# Side-chain variants of a nanobody against a PadR-family regulator

The nanobody covers a surface of a PadR-family DNA-binding transcriptional regulator from Bacillales where helices meet strands and their adjoining loops. Lysines and arginines are plentiful here, interspersed with aromatic side chains.

Target sequence: MDKEMMKGNIDLILLSLVADRDLYGYEMTKKLKSLSDEAYNMSEGTLYPALKRMERKGWVTSYWSAPEGERRKKYYAITEEGGSELERKRKDWASLHDLLDKAGRAYDT

Starting nanobody: EVQLVESGGGLVQPGRSLTLSCAASGFTIDDYDMGWYRQAPGKQRELVAAISFTSTYYADSVKGRFTISRDNAKNSIYLQMNSLRPEDTALYYCAASRGDDTSSPAYWGQGTQVTVSS

The predicted pose of the binder on its target:
Amino acid sequence: MDKEMMKGNIDLILLSLVADRDLYGYEMTKKLKSLSDEAYNMSEGTLYPALKRMERKGWVTSYWSAPEGERRKKYYAITEEGGSELERKRKDWASLHDLLDKAGRAYDT
Amino acid sequence: EVQLVESGGGLVQPGRSLTLSCAASGFTIDDYDMGWYRQAPGKQRELVAAISFTSTYYADSVKGRFTISRDNAKNSIYLQMNSLRPEDTALYYCAASRGDDTSSPAYWGQGTQVTVSS
Repeated sequence: MDKEMMKGNIDLILLSLVADRDLYGYEMTKKLKSLSDEAYNMSEGTLYPALKRMERKGWVTSYWSAPEGERRKKYYAITEEGGSELERKRKDWASLHDLLDKAGRAYDT
Repeated sequence: EVQLVESGGGLVQPGRSLTLSCAASGFTIDDYDMGWYRQAPGKQRELVAAISFTSTYYADSVKGRFTISRDNAKNSIYLQMNSLRPEDTALYYCAASRGDDTSSPAYWGQGTQVTVSS
């Protein structure tokens, strides 16, 4: 995985994960590692500042939960504003992909 | 140097109020979940209250009586303690957590004593 490309898309990646279900930070890093076939391991030093920033922007909220037999963890849930931001970021990504597709469709002329 | 300095503890009668303060230096609290913990004599340290940007947590034993707040401009958190009871007697600590596990804060204060007694 290209690290600079991943760094530029941290918010899109994390919002996509939290949109699927509420997660705590360690779950997010485990899920990313699994989804990338062990190619991407987001550090705590990258993860938690991004989550705090997204919380300050109102894209996620947090809550503490302690499922039976487990230690208390802080979970993150996507907000309506976070969902709108995710949709904007996905449209921008789709637009980039479309631009690259069009640029690669040269005519034989 | 990172420091958390608590103040506002003291001896009070049951039913009275106290406000604890915790001033942070060497880091900004914006990037941390902040919490108040307490340890009574012969007891384990327990989380009393925590605050993130969007939410708060309270232990069941203090819900409705204690209020945590933060002032990012003063780099400080507070604990308003109302209707104090003898069982609230403890050493109260301020702590900062970066991760999702409140059992392992990154930074701790030295503590401020609260004693509730007739």

Numbering runs sequentially along each chain and follows no antibody scheme. In the starting complex, aspartates in the nanobody's CDR1 and CDR3 loops pair with basic target residues, while CDR2 lies across target E55, S62 and W64.

All structures and mutational effects are computational predictions, not measurements. Each candidate is built on and compared with the template, the best design up to that point.

## T54→S/T102→L

Binder T54 hydrogen-bonds to target E55 and S62 and rests against T61, while binder T102 grazes target W64 and R72. Predicted binding is essentially unchanged, and the template stays. Serine preserves the hydrogen bonds but gives up T61, and leucine meets W64, so small gains and losses may cancel.

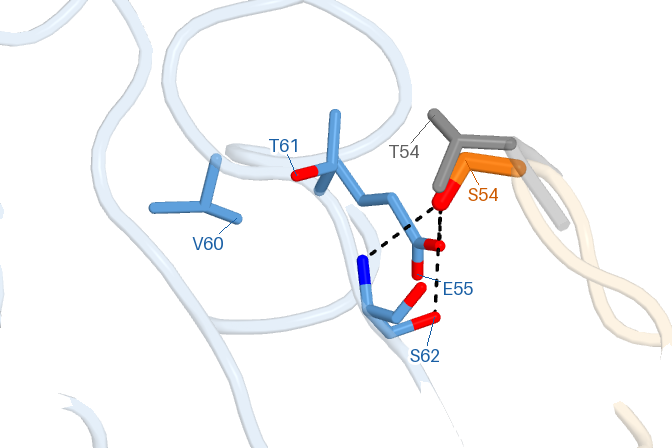
T54→S beside target E55, T61 and S62, with the old side chain gray, the new one orange and target residues blue. Dashes in these pictures mark polar contacts in a single prediction; the discussion ignores those that don't recur across predictions.

## F53→I

In CDR2, F53 lies against the target helix at E55 and R56. The mutation is predicted to improve binding and enters the template. Isoleucine keeps both partners and also reaches target K52, suggesting that a compact, branched side chain fits this helix better than a ring.

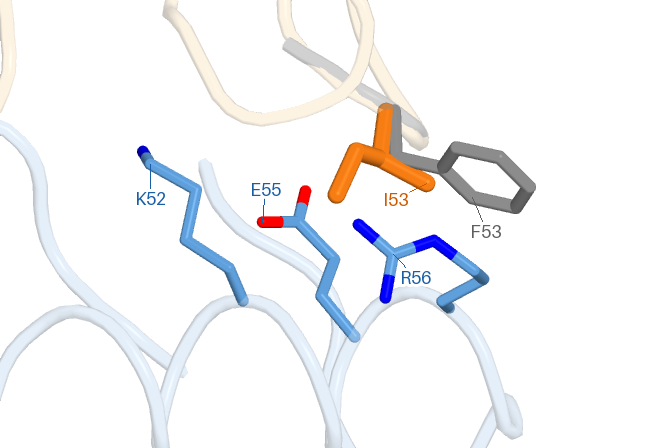
F53→I with target K52, E55 and R56.

## S52→L

Binder S52 hydrogen-bonds to target E55 and S62 and sits against W64. With leucine, the modelled interaction gets weaker, so serine stays. Leucine touches target S62, Y63, W64 and K74, but this broader contact apparently cannot repay the lost hydrogen bonds.

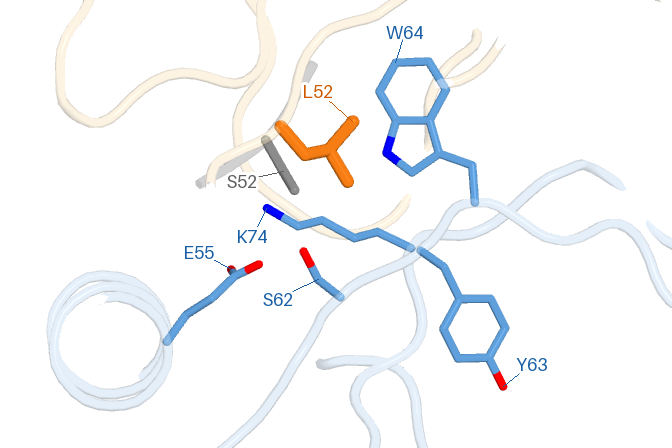
S52→L among target E55, S62, Y63, W64 and K74.

## S52→M

Methionine replaces the same serine, the partner of target E55 and S62. This candidate is predicted to bind far worse and is dropped. Methionine meets target W64 and K74 without replacing the hydrogen bonds, and binder T54 loses its bond to the target S62 backbone, as though the added bulk displaces CDR2.

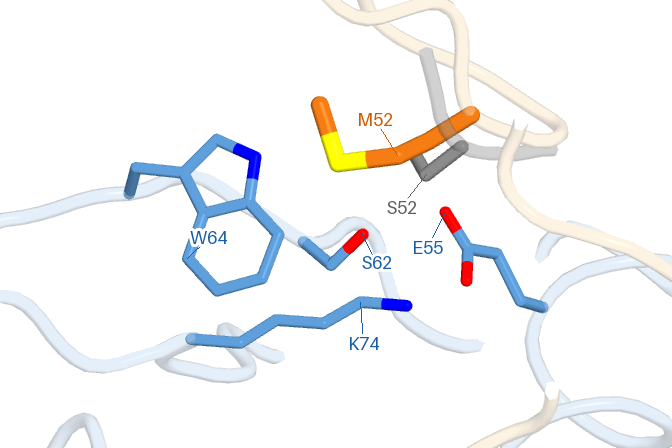
S52→M among target E55, S62, W64 and K74.

## S97→L

S97 in CDR3 has no consistent contact with the target. Leucine strengthens the modelled interaction and is carried forward. It only brushes target W64, so contacts explain little, although a nonpolar neighbour may suit the indole ring or steady the loop.

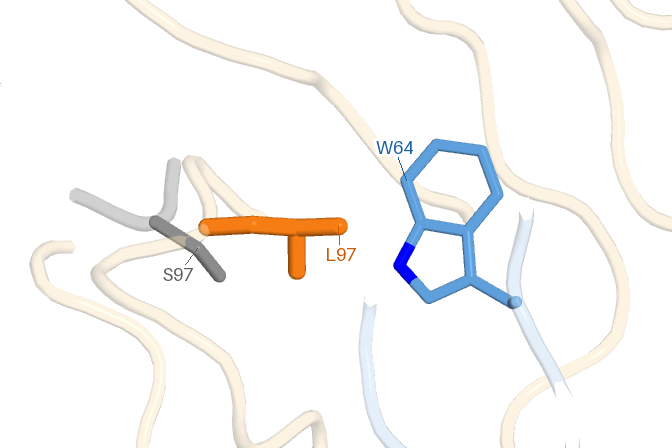
S97→L near target W64.

## T54→N

Binder T54 hydrogen-bonds to target E55 and the S62 backbone and touches T61. Asparagine leaves predicted binding about level and is not adopted. It keeps only the T61 contact, but binder S55 gains a hydrogen bond to target S62, which may compensate.

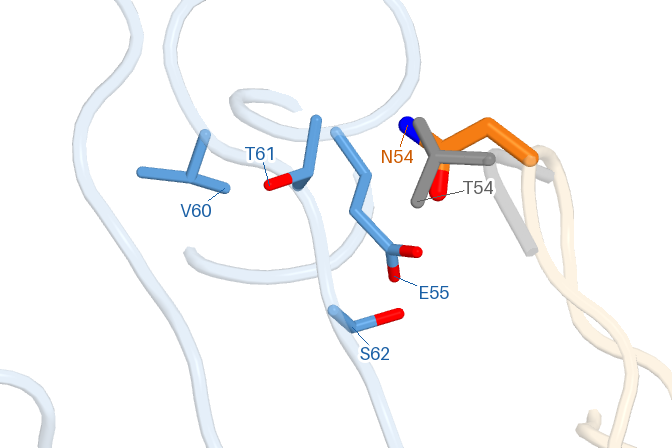
T54→N beside target E55, T61 and S62.

## D100→E/D101→S

In CDR3, D100 hydrogen-bonds to target Y48 and the backbone of G25, Y26 and K74, while its neighbour D101 forms salt bridges with target R71 and K73. The pair of mutations is predicted to impair binding and is discarded. Glutamate keeps the Y48 and K74 bonds but loses those to G25 and Y26, perhaps because it is too long, and serine makes no salt bridges. Either loss could be responsible.

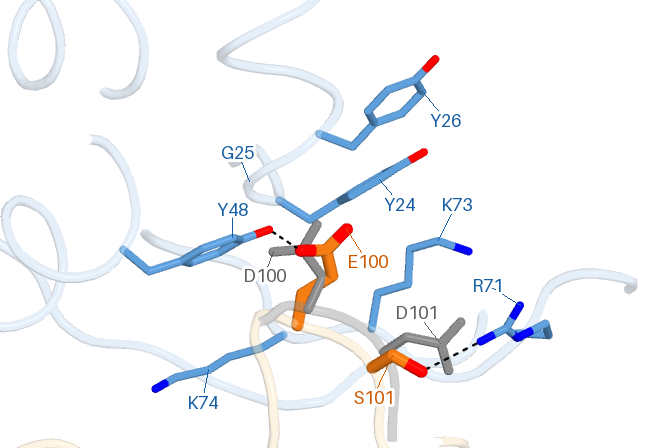
D100→E/D101→S with target G25, Y26, Y48, R71, K73 and K74.

## Y32→S/S55→G

Binder Y32 lightly touches target K52, and binder S55 hydrogen-bonds to the target S62 backbone. The candidate is predicted to bind better and becomes the template. Neither new residue makes much contact, but binder D31 settles against target R56 as binder D30 loses its bond there, and binder L47 and T102 engage target R72. The loops may be reseating, though neither mutation can be credited alone.

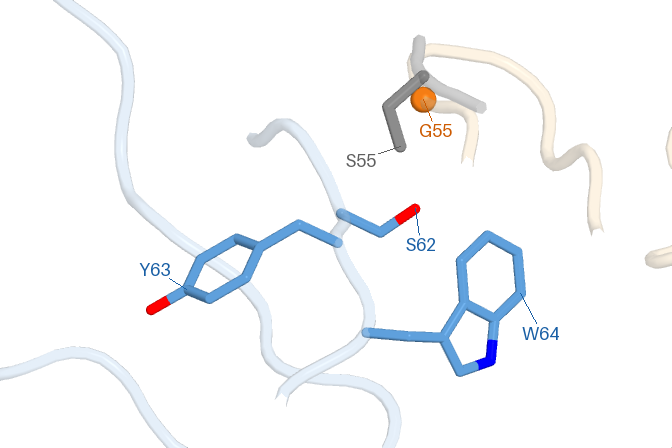
S55→G near target S62, Y63 and W64.

## D33→T

D33 in CDR1 forms a salt bridge with target K74 and rests against W64. Threonine is predicted to impair binding severely and is rejected. No reliable bound arrangement emerges, plausibly because a neutral side chain cannot balance the lysine's charge.

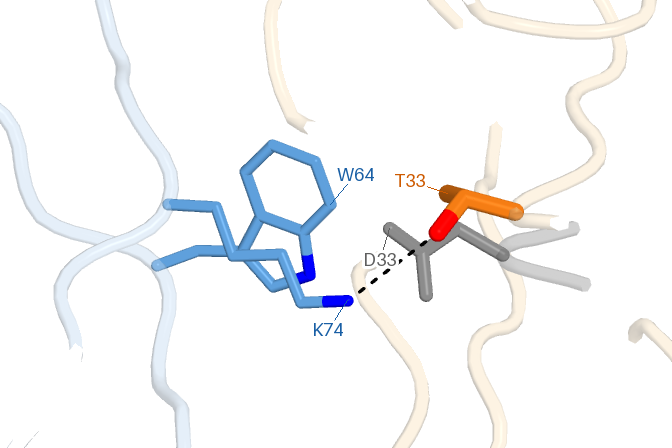
D33→T with target W64 and K74.

## I51→Y/D100→I

Binder I51 skims target W64, whereas binder D100 bonds to target G25, Y26, Y48 and K74. The modelled interaction gets much weaker, and the template stands. Tyrosine remains peripheral, isoleucine touches target G25 and L47 without hydrogen bonds, and binder D33 loses its packing against target W64 and K74. Removing the aspartate is the likelier cause, although the tyrosine may contribute.

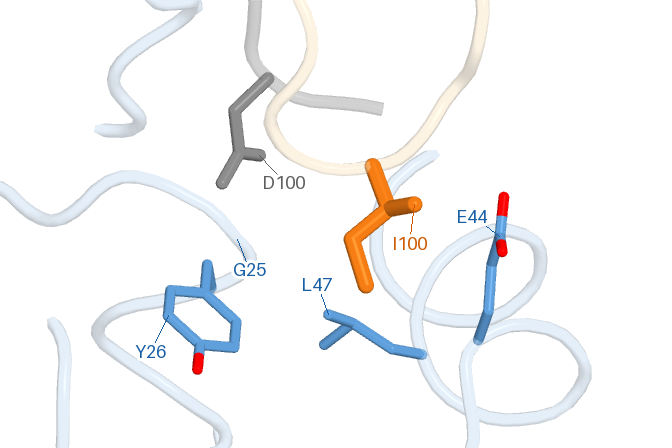
D100→I near target G25, Y26, E44 and L47, with the old binder laid onto the new pose.

## D33→R/D101→E

Binder D33 and D101 pair with target K74 and K73, respectively. This candidate is predicted to bind much worse and is set aside. Its placement is too uncertain to assign contacts. Arginine would probably repel K74, whereas glutamate conserves charge, but their effects are not separated.

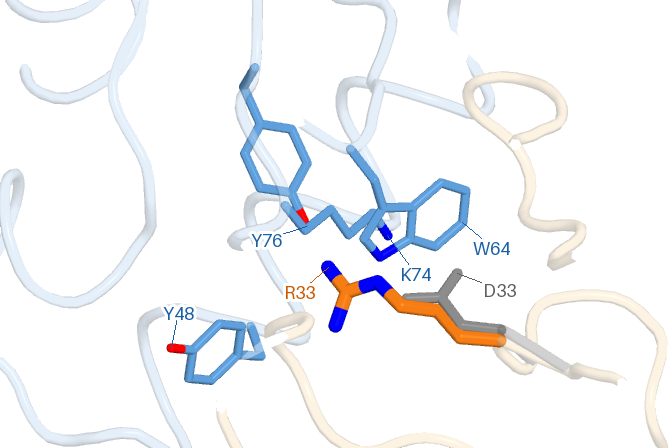
D33→R laid onto the template's pose, near target Y48, W64, K74 and Y76.

## S52→Y

Tyrosine replaces binder S52, which still bonds to target E55 and S62 beside W64. Predicted binding falls sharply, so serine remains. The complex has no dependable geometry. Together with leucine and methionine, this suggests a space too tight for a large side chain, even one bearing a hydroxyl.

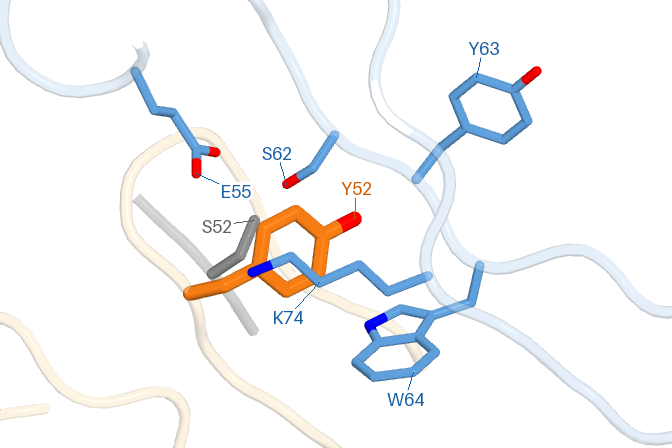
S52→Y among target E55, S62, Y63, W64 and K74.

## T56→E

T56 in CDR2 makes only glancing contact with target W64. The modelled interaction holds steady, and the template is retained. Glutamate is just as marginal, apparently finding no basic partner for its charge.

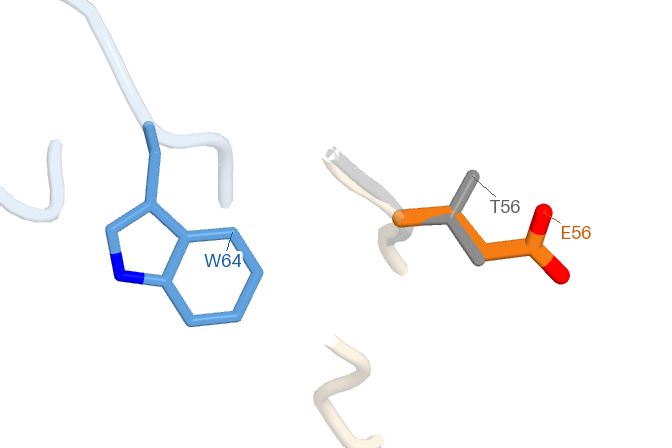
T56→E near target W64.

## T102→V

Binder T102 now lies against target R72 and hydrogen-bonds to it. The valine candidate is predicted to bind about equally well and is not kept. Similar in shape but lacking the hydroxyl, valine still contacts R72, which implies that the hydrogen bond adds little.

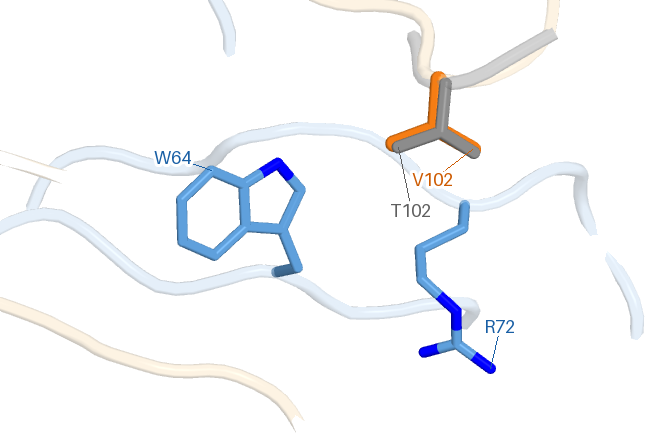
T102→V with target W64 and R72.

## L97→K

In the current template, binder L97 rests on target W64. Lysine greatly weakens the modelled interaction, so leucine stays. The nanobody cannot be placed with confidence, possibly because burying a charge beside the indole, on an already basic surface, is costly.

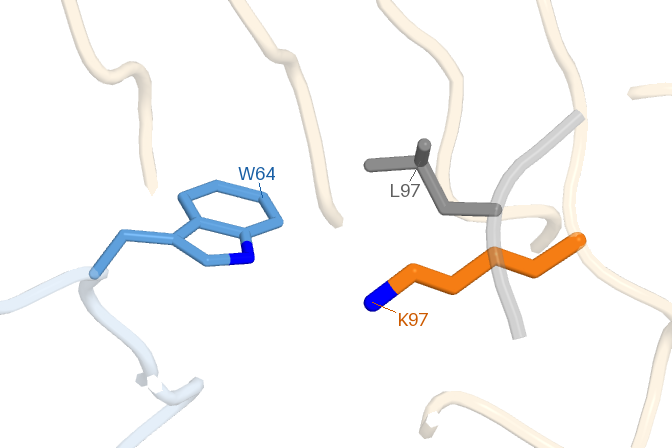
L97→K laid onto the template's pose, near target W64.

## G99→K

G99 in CDR3 sits at the edge of contact with target Y48 and K74. Lysine makes no clear difference to predicted binding and is not carried forward. It lies against Y48 and forms a salt bridge with target E44, but binder D101 loses its bridge to target K73, perhaps an even trade.

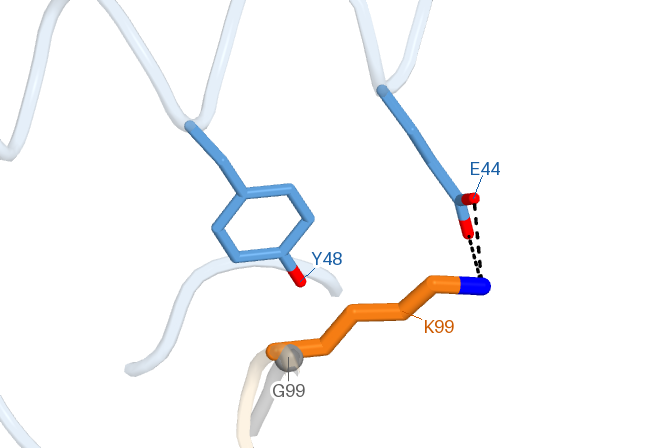
G99→K with target E44 and Y48.

## Y57→K

Y57 in CDR2 lies against target W64 and R72 and hydrogen-bonds to the arginine. The mutation is predicted to impair binding heavily and is dropped. No trustworthy complex results. Lysine presumably sacrifices the aromatic packing while bringing a like charge close to R72.

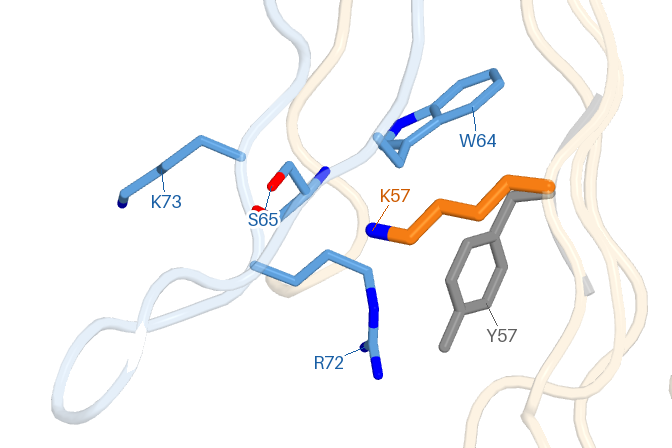
Y57→K laid onto the template's pose, near target W64, S65, R72 and K73.

## S52→M/I53→H

Binder S52 bonds to target E55 and S62, and binder I53 leans on target E55 and R56. The modelled interaction becomes far weaker, leaving the template in place. The new contacts cannot be assigned reliably. Methionine alone is very damaging in an earlier template, so it may account for this result, and the effect of histidine remains unknown.

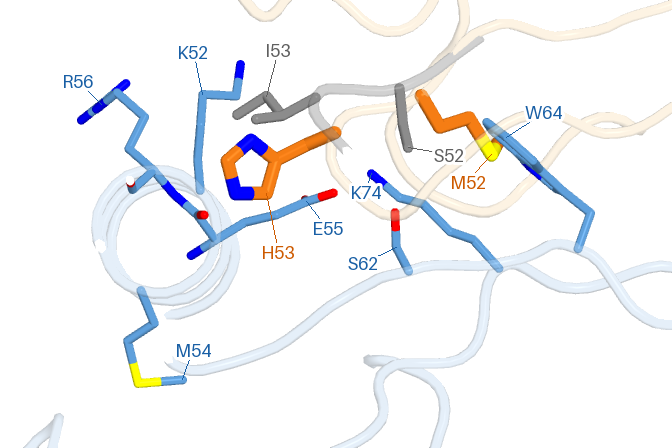
S52→M/I53→H laid onto the template's pose, near target E55, R56, S62 and W64.

## D33→I

Isoleucine replaces binder D33, the partner of target K74 and W64. The candidate is predicted to bind far worse and is rejected. As with threonine and arginine, the bound orientation is uncertain, suggesting that nonpolar bulk near W64 cannot substitute for the salt bridge.

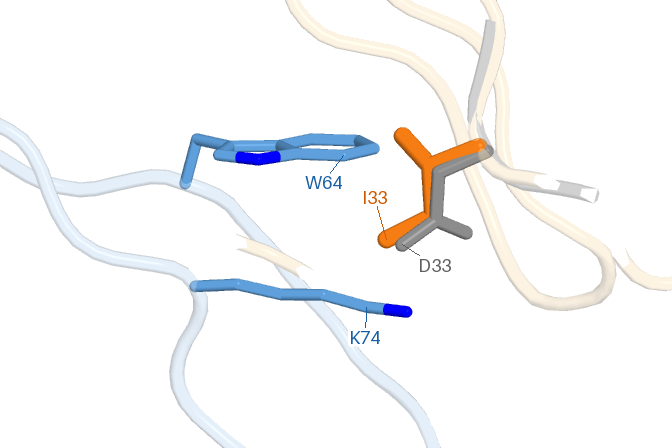
D33→I laid onto the template's pose, near target W64 and K74.

## Y32→S/F53→I/S55→G/S97→L

The highest-ranked design carries these four mutations. It is predicted to bind far better than the starting nanobody, and its interface is modelled with confidence.

Final nanobody: EVQLVESGGGLVQPGRSLTLSCAASGFTIDDSDMGWYRQAPGKQRELVAAISITGTYYADSVKGRFTISRDNAKNSIYLQMNSLRPEDTALYYCAALRGDDTSSPAYWGQGTQVTVSS

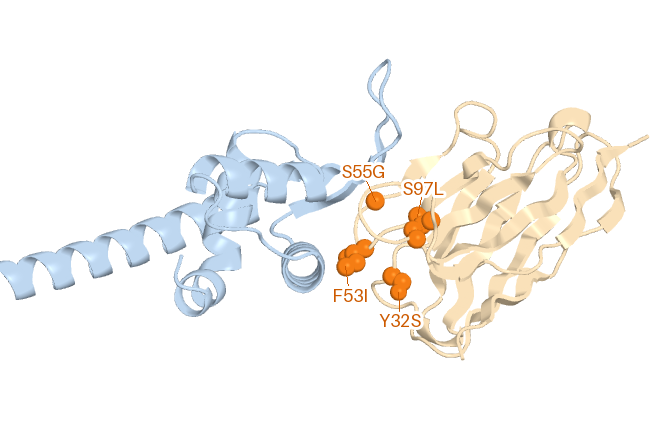
The whole final complex, with the target pale blue, the binder pale orange and side chains that differ from the start as orange spheres.

The predictions favor a binder that surrounds target W64 and places acidic groups precisely on the surface around it. They call for aspartate at binder position 33 to pair with target K74, a small hydrogen-bonding serine at 52, and tyrosine at 57 against target W64 and R72. Aliphatic side chains suit binder position 53, on the target helix, and 97, beside the tryptophan. Aspartate also appears best at binder position 100, facing the target G25 and Y26 backbone, although that evidence comes only from paired mutations, as does the preference for small residues at 32 and 55.

Binder positions 54, 56, 99 and 102 tolerate the substitutions tried without a clear gain. The changes to avoid, on these predictions, are added bulk at 52, loss of the aspartate at 33 or 100, and positive charge at 57 or 97.